# Mutating a nanobody against a hydrogenase maturation protease

The target was a bacterial hydrogenase maturation protease.

Target sequence: MKTIIIGLGNPILSDDSVGIKVARKIKERVKSQANISIDIIEAYAGGIRLMDELVGYDRAFIVDAMVTKDNTPGAIRSLSFSDLISTRNMVCAHDMNLPTAIEMGRMLGMRLPSEIRIWGIEAADVETFGEELTEDVAKAVPLAVERVMDELRNEGRQL

Starting nanobody, numbered sequentially along the chain: QVQLQESGGGLVQPGGSLTLSCAASGYTSNIIFIGWFRQAPGKENEGVAAILMRDGSATYADSVKGRFTISRDNAKDTVYLRMNSLKPEDTAIYYCASYAWDDDIGRLDYYWGQGTQVTVSS

Structure prediction before any mutation:
């Protein structure tokens, strides 16, 4: 079983970098565990380009910033692939069409994951030029790392 | 119900080019993407290229990437497959299909054209 973890975002737009920072922390965490065979990457575009990164994997875990009407910076929400098909107001900031891109890739014979999990972290600021997270979003990073690692252990016991 | 009509198939020499057309008519507003598929003799049907109707984004099977281009004409609801550098392996019946919401079964599904033959031979 092959797993990819993707931190999605823009590294120079404040909280839009939160997924990238979570992926970097997970990479540090698993670096000390020589038996873990997981690919961890940063991605900067959604849709078809994000789908291309999933080719050849059985599972994909994606972490991204999100903006909702609730305006609760730092809140972490877990979505399955089926939730993305059915929802309109709880989507990650970068990829409104990932389910469609996956169907297009599958029709073209690409080997794409059967399991896709997305964690969205509510952002306070995705417009200011800078690499720093706002306070509440920064506090969410270690929590998001633990949630992704827990899911990895629970479903990837073949690690 | 969507109706799809392919045209533009034919016989071409290796290294040659063809452009296929897929004209969509009927209830086209629910189409998510239109794709081209092909079936060679003795082989399973395979996807070749697809174009998203919302923004024109396209993707391709590895076997045709760099040689084939999918595009559309919004004014006529027509999708094109420009095939360059054709190889004998590209010989197949080519089908266009739409991926669209089907009110009768309550889900997304494919609607298929009748197909057009492409033969690459010297």
């Amino acid at each position: 079983m092959k797993t990819i973890i993707i931190g999605l975002g823009n590294p120079i737009l404040s909280d839009d970098s939160v997924g990238i920072k979570v992926a970097r922390k997970i990479k540090e965490r698993v670096k000390s565990q020589a038996n873990i065979s997981i690919d961890i990457i940063e991605a900067y575009a959604g849709g078809i380009r994000l789908m291309d990164e999933l080719v050849g994997y059985d599972r994909a875990f994606i972490v991204d910033a999100m903006v909702t009407k609730d305006n609760t910076p730092g809140a972490i929400r877990s979505l399955s692939f089926s939730d993305l098909i059915s929802t309109r107001n709880m989507v990650c900031a970068h990829d409104m069409n990932l389910p469609t891109a996956i169907e297009m890739g599958r029709m073209l014979g690409m080997r794409l994951p059967s399991e896709i999990r997305i964690w969205g972290i509510e952002a306070a600021d995705v417009e200011t030029f800078g690499e720093e997270l706002t306070e509440d979003v920064a506090k969410a990073v270690p929590l998001a790392v633990e949630r992704v690692m827990d899911e990895l252990r629970n479903e990837g016991r073949q690690l | 119900q969507v109706q799809l009509q392919e045209s533009g198939g034919g016989l071409v020499q290796p290294g040659g080019s063809l452009t296929l057309s897929c004209a969509a008519s009927g209830y086209t507003s629910n189409i998510i993407f239109i794709g081209w598929f092909r079936q060679a003799p003795g082989k399973e049907n395979e996807g070749v290229a697809a174009i998203l109707m919302r923004d024109g984004s396209a993707t391709y099977a590895d076997s045709v990437k760099g040689r084939f281009t999918i595009s559309r004409d919004n004014a006529k609801d027509t999708v094109y497959l420009r095939m360059n550098s054709l190889k004998p392996e590209d010989t197949a019946i080519y089908y266009c299909a739409s991926y669209a919401w089907d009110d009768d079964i309550g889900r997304l599904d494919y609607y298929w054209g009748q197909g057009t033959q492409v033969t690459v031979s010297s």

All structures and effects on binding described here came from computation, and none was tested experimentally.

## F33W/A58G

F33W/A58G lowered predicted affinity relative to the starting nanobody, the first parent. Binder F33, in CDR1, had rested against target helix residues T100, E103, M104 and M107, while binder A58, in CDR2, had made no lasting contact. The variant could not be placed reliably. A larger ring may have crowded the helix, or glycine may have loosened CDR2.

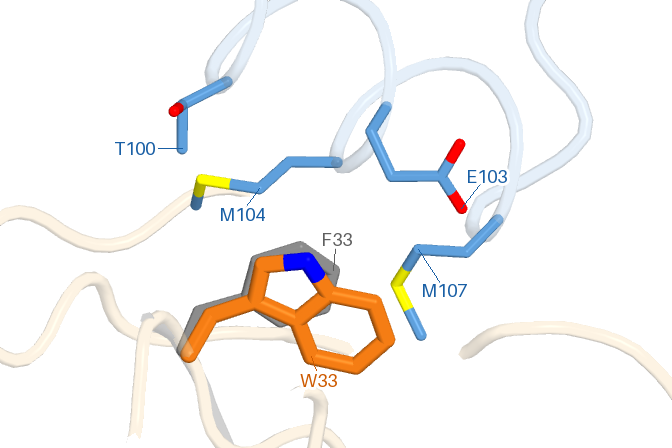
F33W overlaid on the parent's pose near target T100, E103, M104 and M107, with the old side chain gray, the new one orange and target residues blue. Here and below, any dashes link polar atoms that lie close in one sampled model; the text counts only contacts that most of the models share.

## F33K/Y99D

Variant F33K/Y99D behaved as a weaker binder in the model, with no dependable binding position. Both mutations traded aromatic contacts for charges. Lysine removed the nanobody's ring from a largely nonpolar patch, and aspartate replaced CDR3 residue Y99, which had leaned on target E103. Repulsion between the two acids was a plausible contributor.

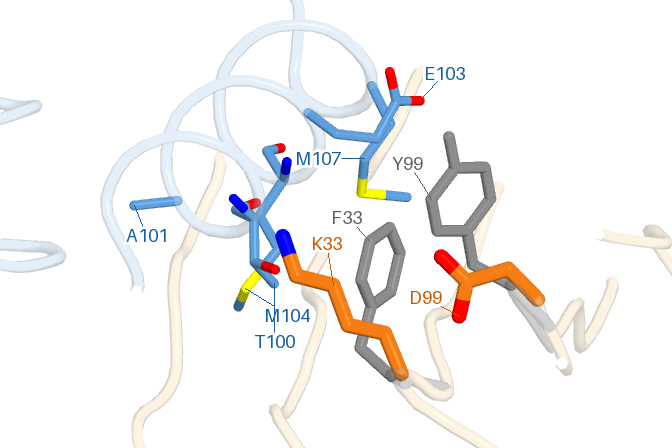
F33K/Y99D overlaid on the parent's pose, with target T100, E103, M104 and M107.

## S57T/Y99L/Y110F

Per the model, S57T/Y99L/Y110F probably impaired recognition of the target. In the parent, CDR2 residue S57 had grazed target I48, and the CDR3 tyrosines had both engaged target E103, Y99 by packing and Y110 by a hydrogen bond. Changing both may have left that glutamate poorly accommodated, although the variant's placement was too uncertain to show it.

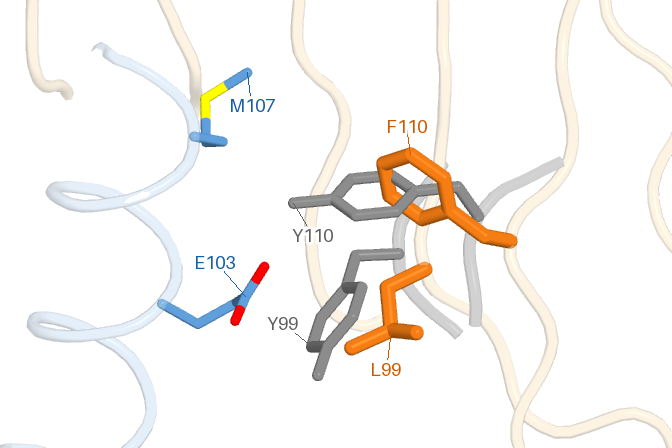
Y99L and Y110F overlaid on the parent's pose beside target E103 and M107.

## A58L

For A58L, the affinity prediction was a decline from the parent. Binder A58 had no persistent partner on the target, yet leucine there left the complex without a well-defined arrangement. The contacts did not explain this result.

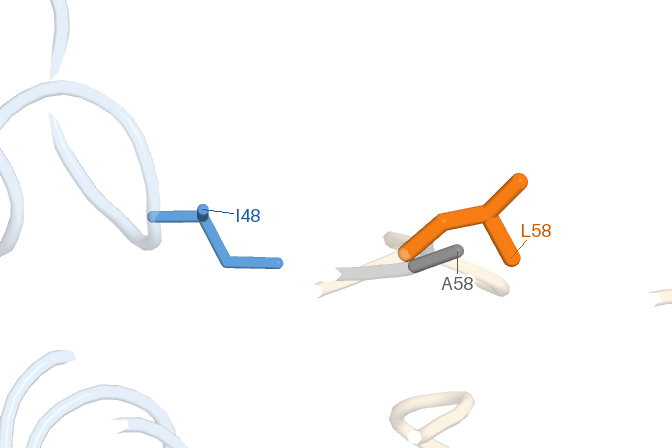
A58L overlaid on the parent's pose, with target I48.

## L52T/W101N/Y110W

L52T/W101N/Y110W reduced predicted affinity and gave no trustworthy model of the complex. CDR2 residue L52 had lightly touched target T100 and M104, while CDR3 residue W101 had no regular contact. Tryptophan at binder position 110 removed the hydroxyl that had bonded to target E103, a possible cause that could not be separated from the other mutations.

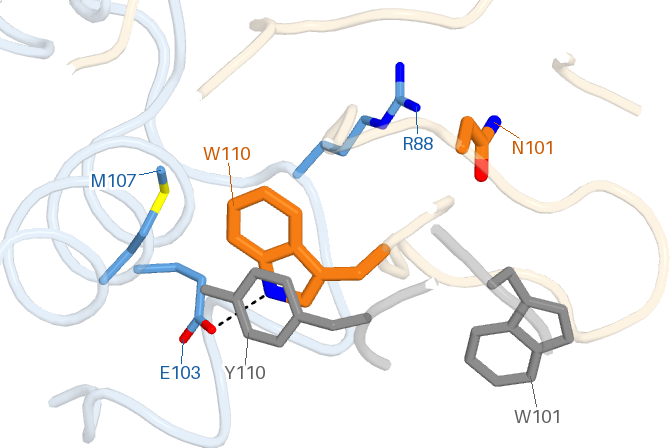
W101N and Y110W, shown with target R88, E103 and M107.

## T59L

Variant T59L behaved as a greatly improved binder in the model and became the parent. Threonine at this CDR2 position had contacted target M104 and L108. Leucine kept those partners and also reached target I48 and M51. These residues formed a hydrophobic patch, which a longer side chain without a polar hydroxyl probably filled better.

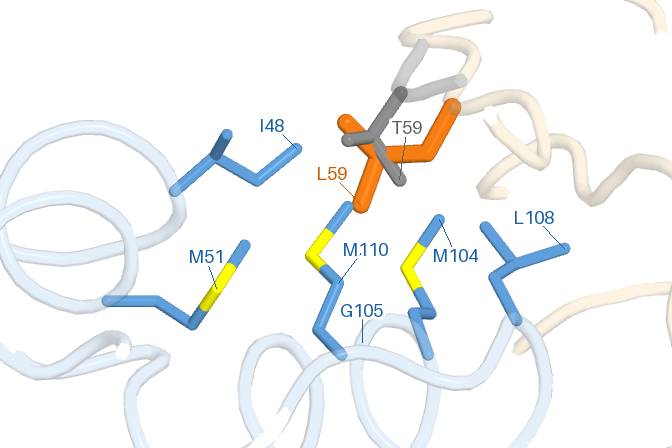
T59L among target I48, M51, M104, L108 and M110.

## Y110F

Per the model, Y110F severely impaired recognition compared with the T59L parent. Binder Y110 had both lain against target E103 and hydrogen-bonded to it. Phenylalanine kept the ring and removed only the hydroxyl, yet the nanobody no longer had a reliable placement. This suggested that the hydrogen bond mattered, since a partly buried carboxylate needs a polar partner to replace lost water.

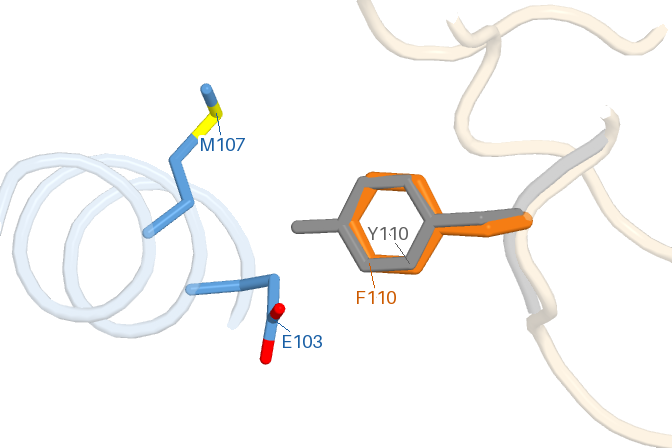
Y110F overlaid on the parent's pose next to target E103 and M107.

## I32Y/L52I/Y99W

For I32Y/L52I/Y99W, the affinity prediction was an improvement, and all three mutations were carried forward. In CDR1, binder I32 had sat against target T100, whereas tyrosine only brushed T100 and R88. Binder I52 kept leucine's contact with target M104 and added I48. Binder W99 kept tyrosine's contact with target E103 and extended to I85 and T100, as a broader ring could.

Elsewhere in CDR3, W101 and R107 settled against target S86, and D103 formed a salt bridge with target R88. The wider footprint plausibly explained the gain, but no single mutation could be credited.

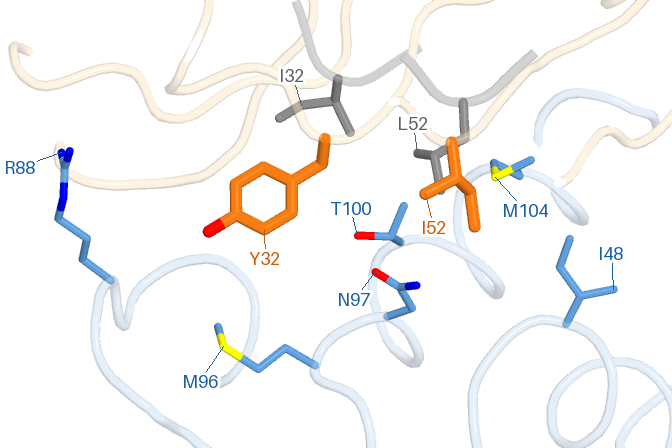
I32Y and L52I, shown with target I48, R88, T100 and M104.

## F33A

F33A sharply lowered predicted affinity. The nanobody's phenylalanine had spanned target T100, E103, M104 and M107, whereas alanine only skimmed M104. The binder shifted: its W99 moved onto target M104, while its A50 left target M107 and its I52 left M104. The ring therefore seemed both to cover the helix and to hold neighboring residues in register.

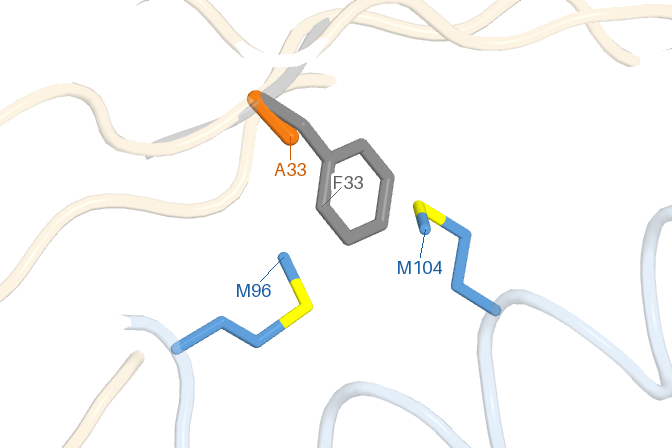
F33A with target M96 and M104, the parent overlaid on the variant's pose.

## L59R/W99E/Y110M

Variant L59R/W99E/Y110M behaved as a badly compromised binder in the model, which could not settle on a complex. Arginine introduced a charge where binder L59 had nestled among target M104, L108 and M110. Glutamate replaced the binder ring covering target I85, T100 and E103, and methionine could not reproduce tyrosine's hydrogen bond to E103. Any of these might have been damaging.

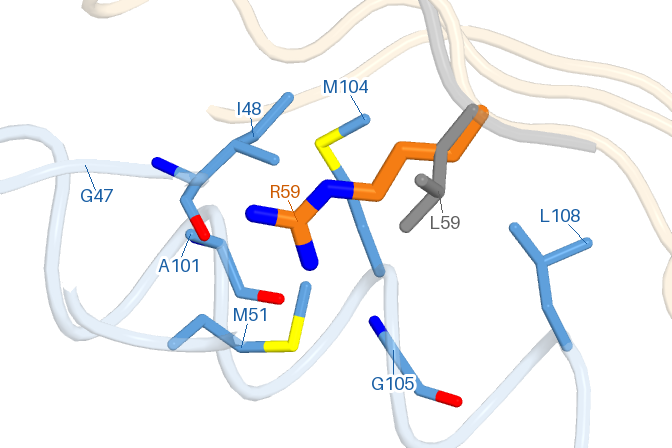
L59R overlaid on the parent's pose, with target I48, M51, M104 and L108.

## Y32F/I51P/R54S

Per the model, Y32F/I51P/R54S probably weakened recognition. Binder position 32 went from light contact with target R88 and T100 to light contact with N97 and T100. In CDR2, proline grazed target M104 as isoleucine had, but R54S gave up a salt bridge with target D95.

Binder I52 also lost target M104, perhaps because the adjacent proline constrained the backbone. A new hydrogen bond from binder W99 to target T100 apparently did not compensate.

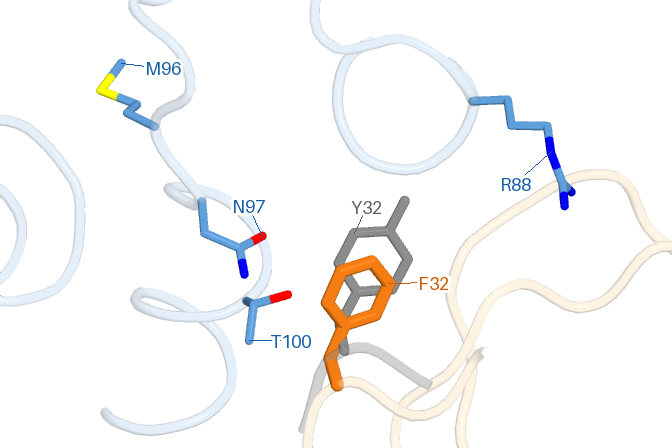
Y32F, shown with target R88, M96, N97 and T100.

## R107V/L108P

For R107V/L108P, the affinity prediction was a gain, and this CDR3 variant became the parent. Binder V107 touched target I85 and S86 more lightly than arginine had. Binder P108 kept leucine's packing against target I85 but lost the backbone hydrogen bond to it.

The added contacts lay elsewhere. Binder Y32 hydrogen-bonded to the backbone of target R88 and met M90, while binder I52 reached target T100. Proline may have stiffened CDR3 in a shape that seated the other loops better, though neither mutation was tried alone.

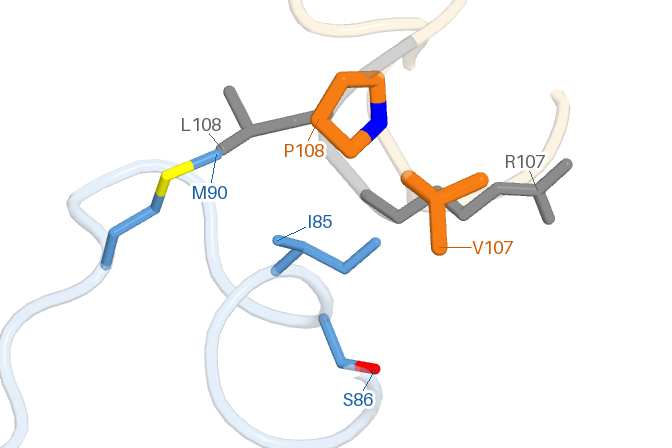
R107V/L108P beside target I85, S86 and M90.

## F33E/I52V/Y110T

F33E/I52V/Y110T cut predicted affinity steeply, leaving the binding position uncertain. Glutamate replaced binder F33 beside the like-charged target E103. Valine shortened binder I52, which had contacted target I48, N97, T100 and M104. Threonine offered a hydroxyl at binder position 110, but probably on too short a side chain to reach E103. The loss was consistent with the single mutations at positions 33 and 110.

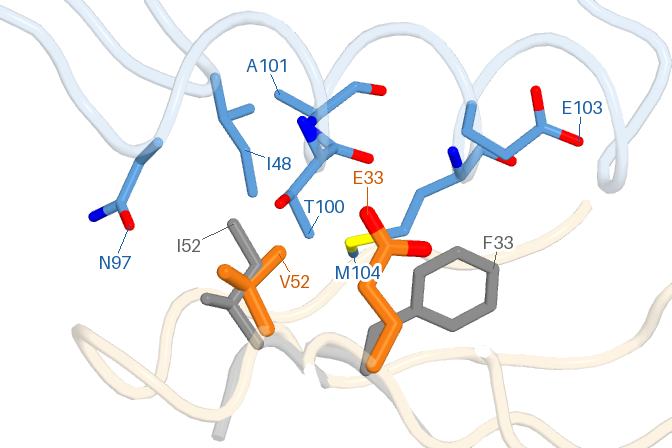
F33E and I52V overlaid on the parent's pose, with target I48, N97, T100, E103 and M104.

## D55S/L59Y

Variant D55S/L59Y behaved as a poorer binder in the model. In CDR2, serine lost aspartate's hydrogen bond to target N97. Binder Y59 still met target I48 and M104 but lacked leucine's contacts with M51, L108 and M110, suggesting that a flat ring fitted this patch less well. Binder Y32 also came away from target R88, M90 and T100.

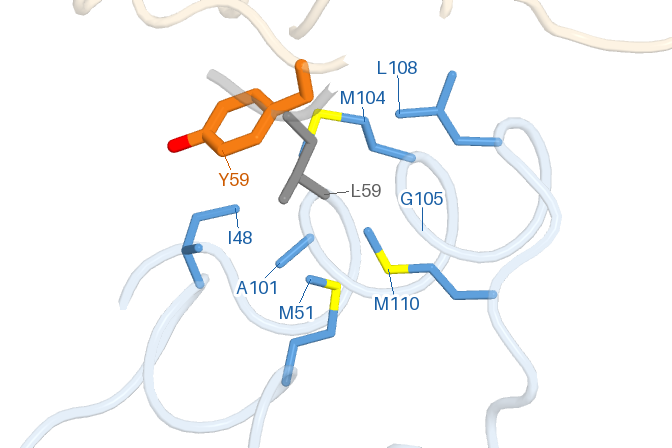
L59Y among target I48, M51, M104, L108 and M110.

## N30D/I52L/S57Y

Per the model, N30D/I52L/S57Y greatly impaired recognition. In CDR1, N30D lost a hydrogen bond to target R88, and no salt bridge replaced it. Binder L52 only brushed target I48 and D95, where isoleucine had fitted against I48, N97, T100 and M104.

Binder Y57 kept serine's contact with target I48, added R49 and hydrogen-bonded to target D52. However, binder Y32 lost its hold on target R88, M90 and T100. New contacts at one edge seemingly could not repay losses across the rest of the interface.

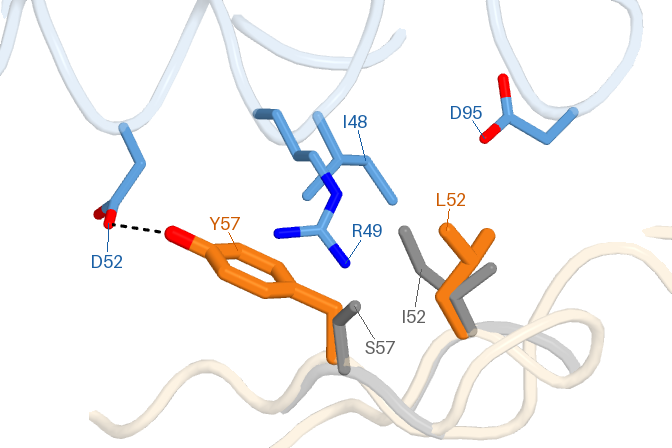
I52L and S57Y with target I48, R49, D52 and D95, the parent overlaid on the variant's pose.

## Y32R

For Y32R, the affinity prediction was a large decline. The nanobody's tyrosine had bonded to the backbone of target R88 and lain against M90 and T100. Arginine instead bonded to the backbone of target I85 and lacked that packing. Binder W99 also lost target M90, and binder W101 lost target T87. A flexible, charged side chain was probably a poor substitute for a ring that helped seat CDR3.

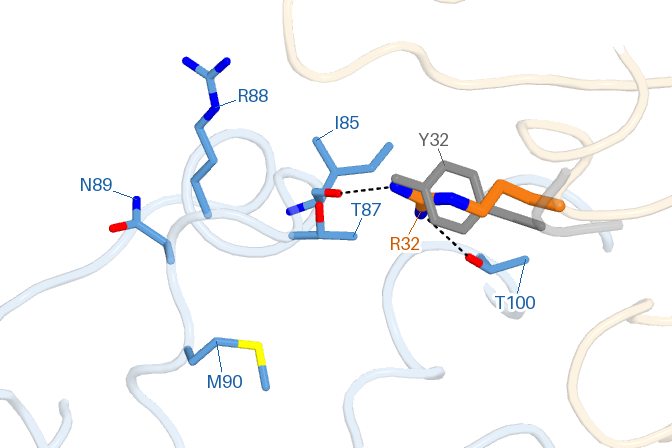
Y32R, shown with target I85, T87, R88, M90 and T100.

## The final design and what the target favored

The best design carried I32Y/L52I/T59L/Y99W/R107V/L108P. It had a confidently modeled interface and was predicted to bind far better than the starting nanobody.

Final sequence: QVQLQESGGGLVQPGGSLTLSCAASGYTSNIYFIGWFRQAPGKENEGVAAIIMRDGSALYADSVKGRFTISRDNAKDTVYLRMNSLKPEDTAIYYCASWAWDDDIGVPDYYWGQGTQVTVSS

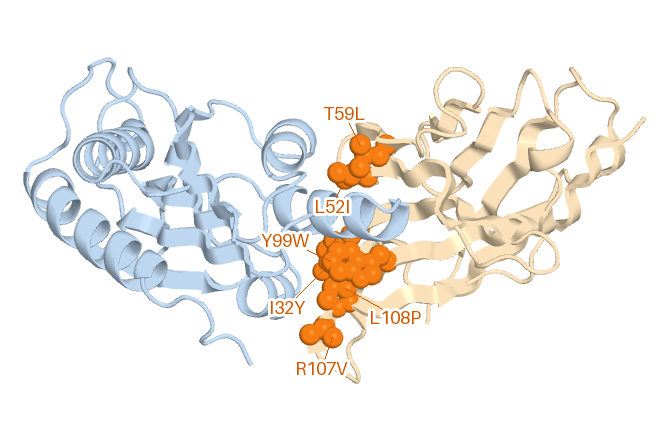
The whole final complex, with the target pale blue, the nanobody pale orange and side chains that differ from the start as orange spheres.

The predictions favored hydrophobic coverage of the target's helices, supported by specific polar contacts. Single mutations gave the clearest evidence: binder position 33 needed its phenylalanine over target T100, E103 and M104, and position 110 needed the tyrosine hydroxyl for target E103. Position 59 favored leucine in the patch formed by target I48, M51, M104, L108 and M110. At position 32, tyrosine suited target R88, M90 and T100 far better than arginine did.

Binder I52, W99, V107 and P108 had support only in combination, with the first two adding nonpolar contact around target I48, I85 and T100. The model also retained polar links from binder N30 and D103 to target R88, and from binder D55 to target N97.

The predictions argued against shrinking binder F33, removing the Y110 hydroxyl or placing leucine at position 58. Every variant that put a charge at binder position 32, 33, 59 or 99 also fared worse, although most carried other mutations. Larger side chains appeared useful only when they extended the interface without displacing its established contacts.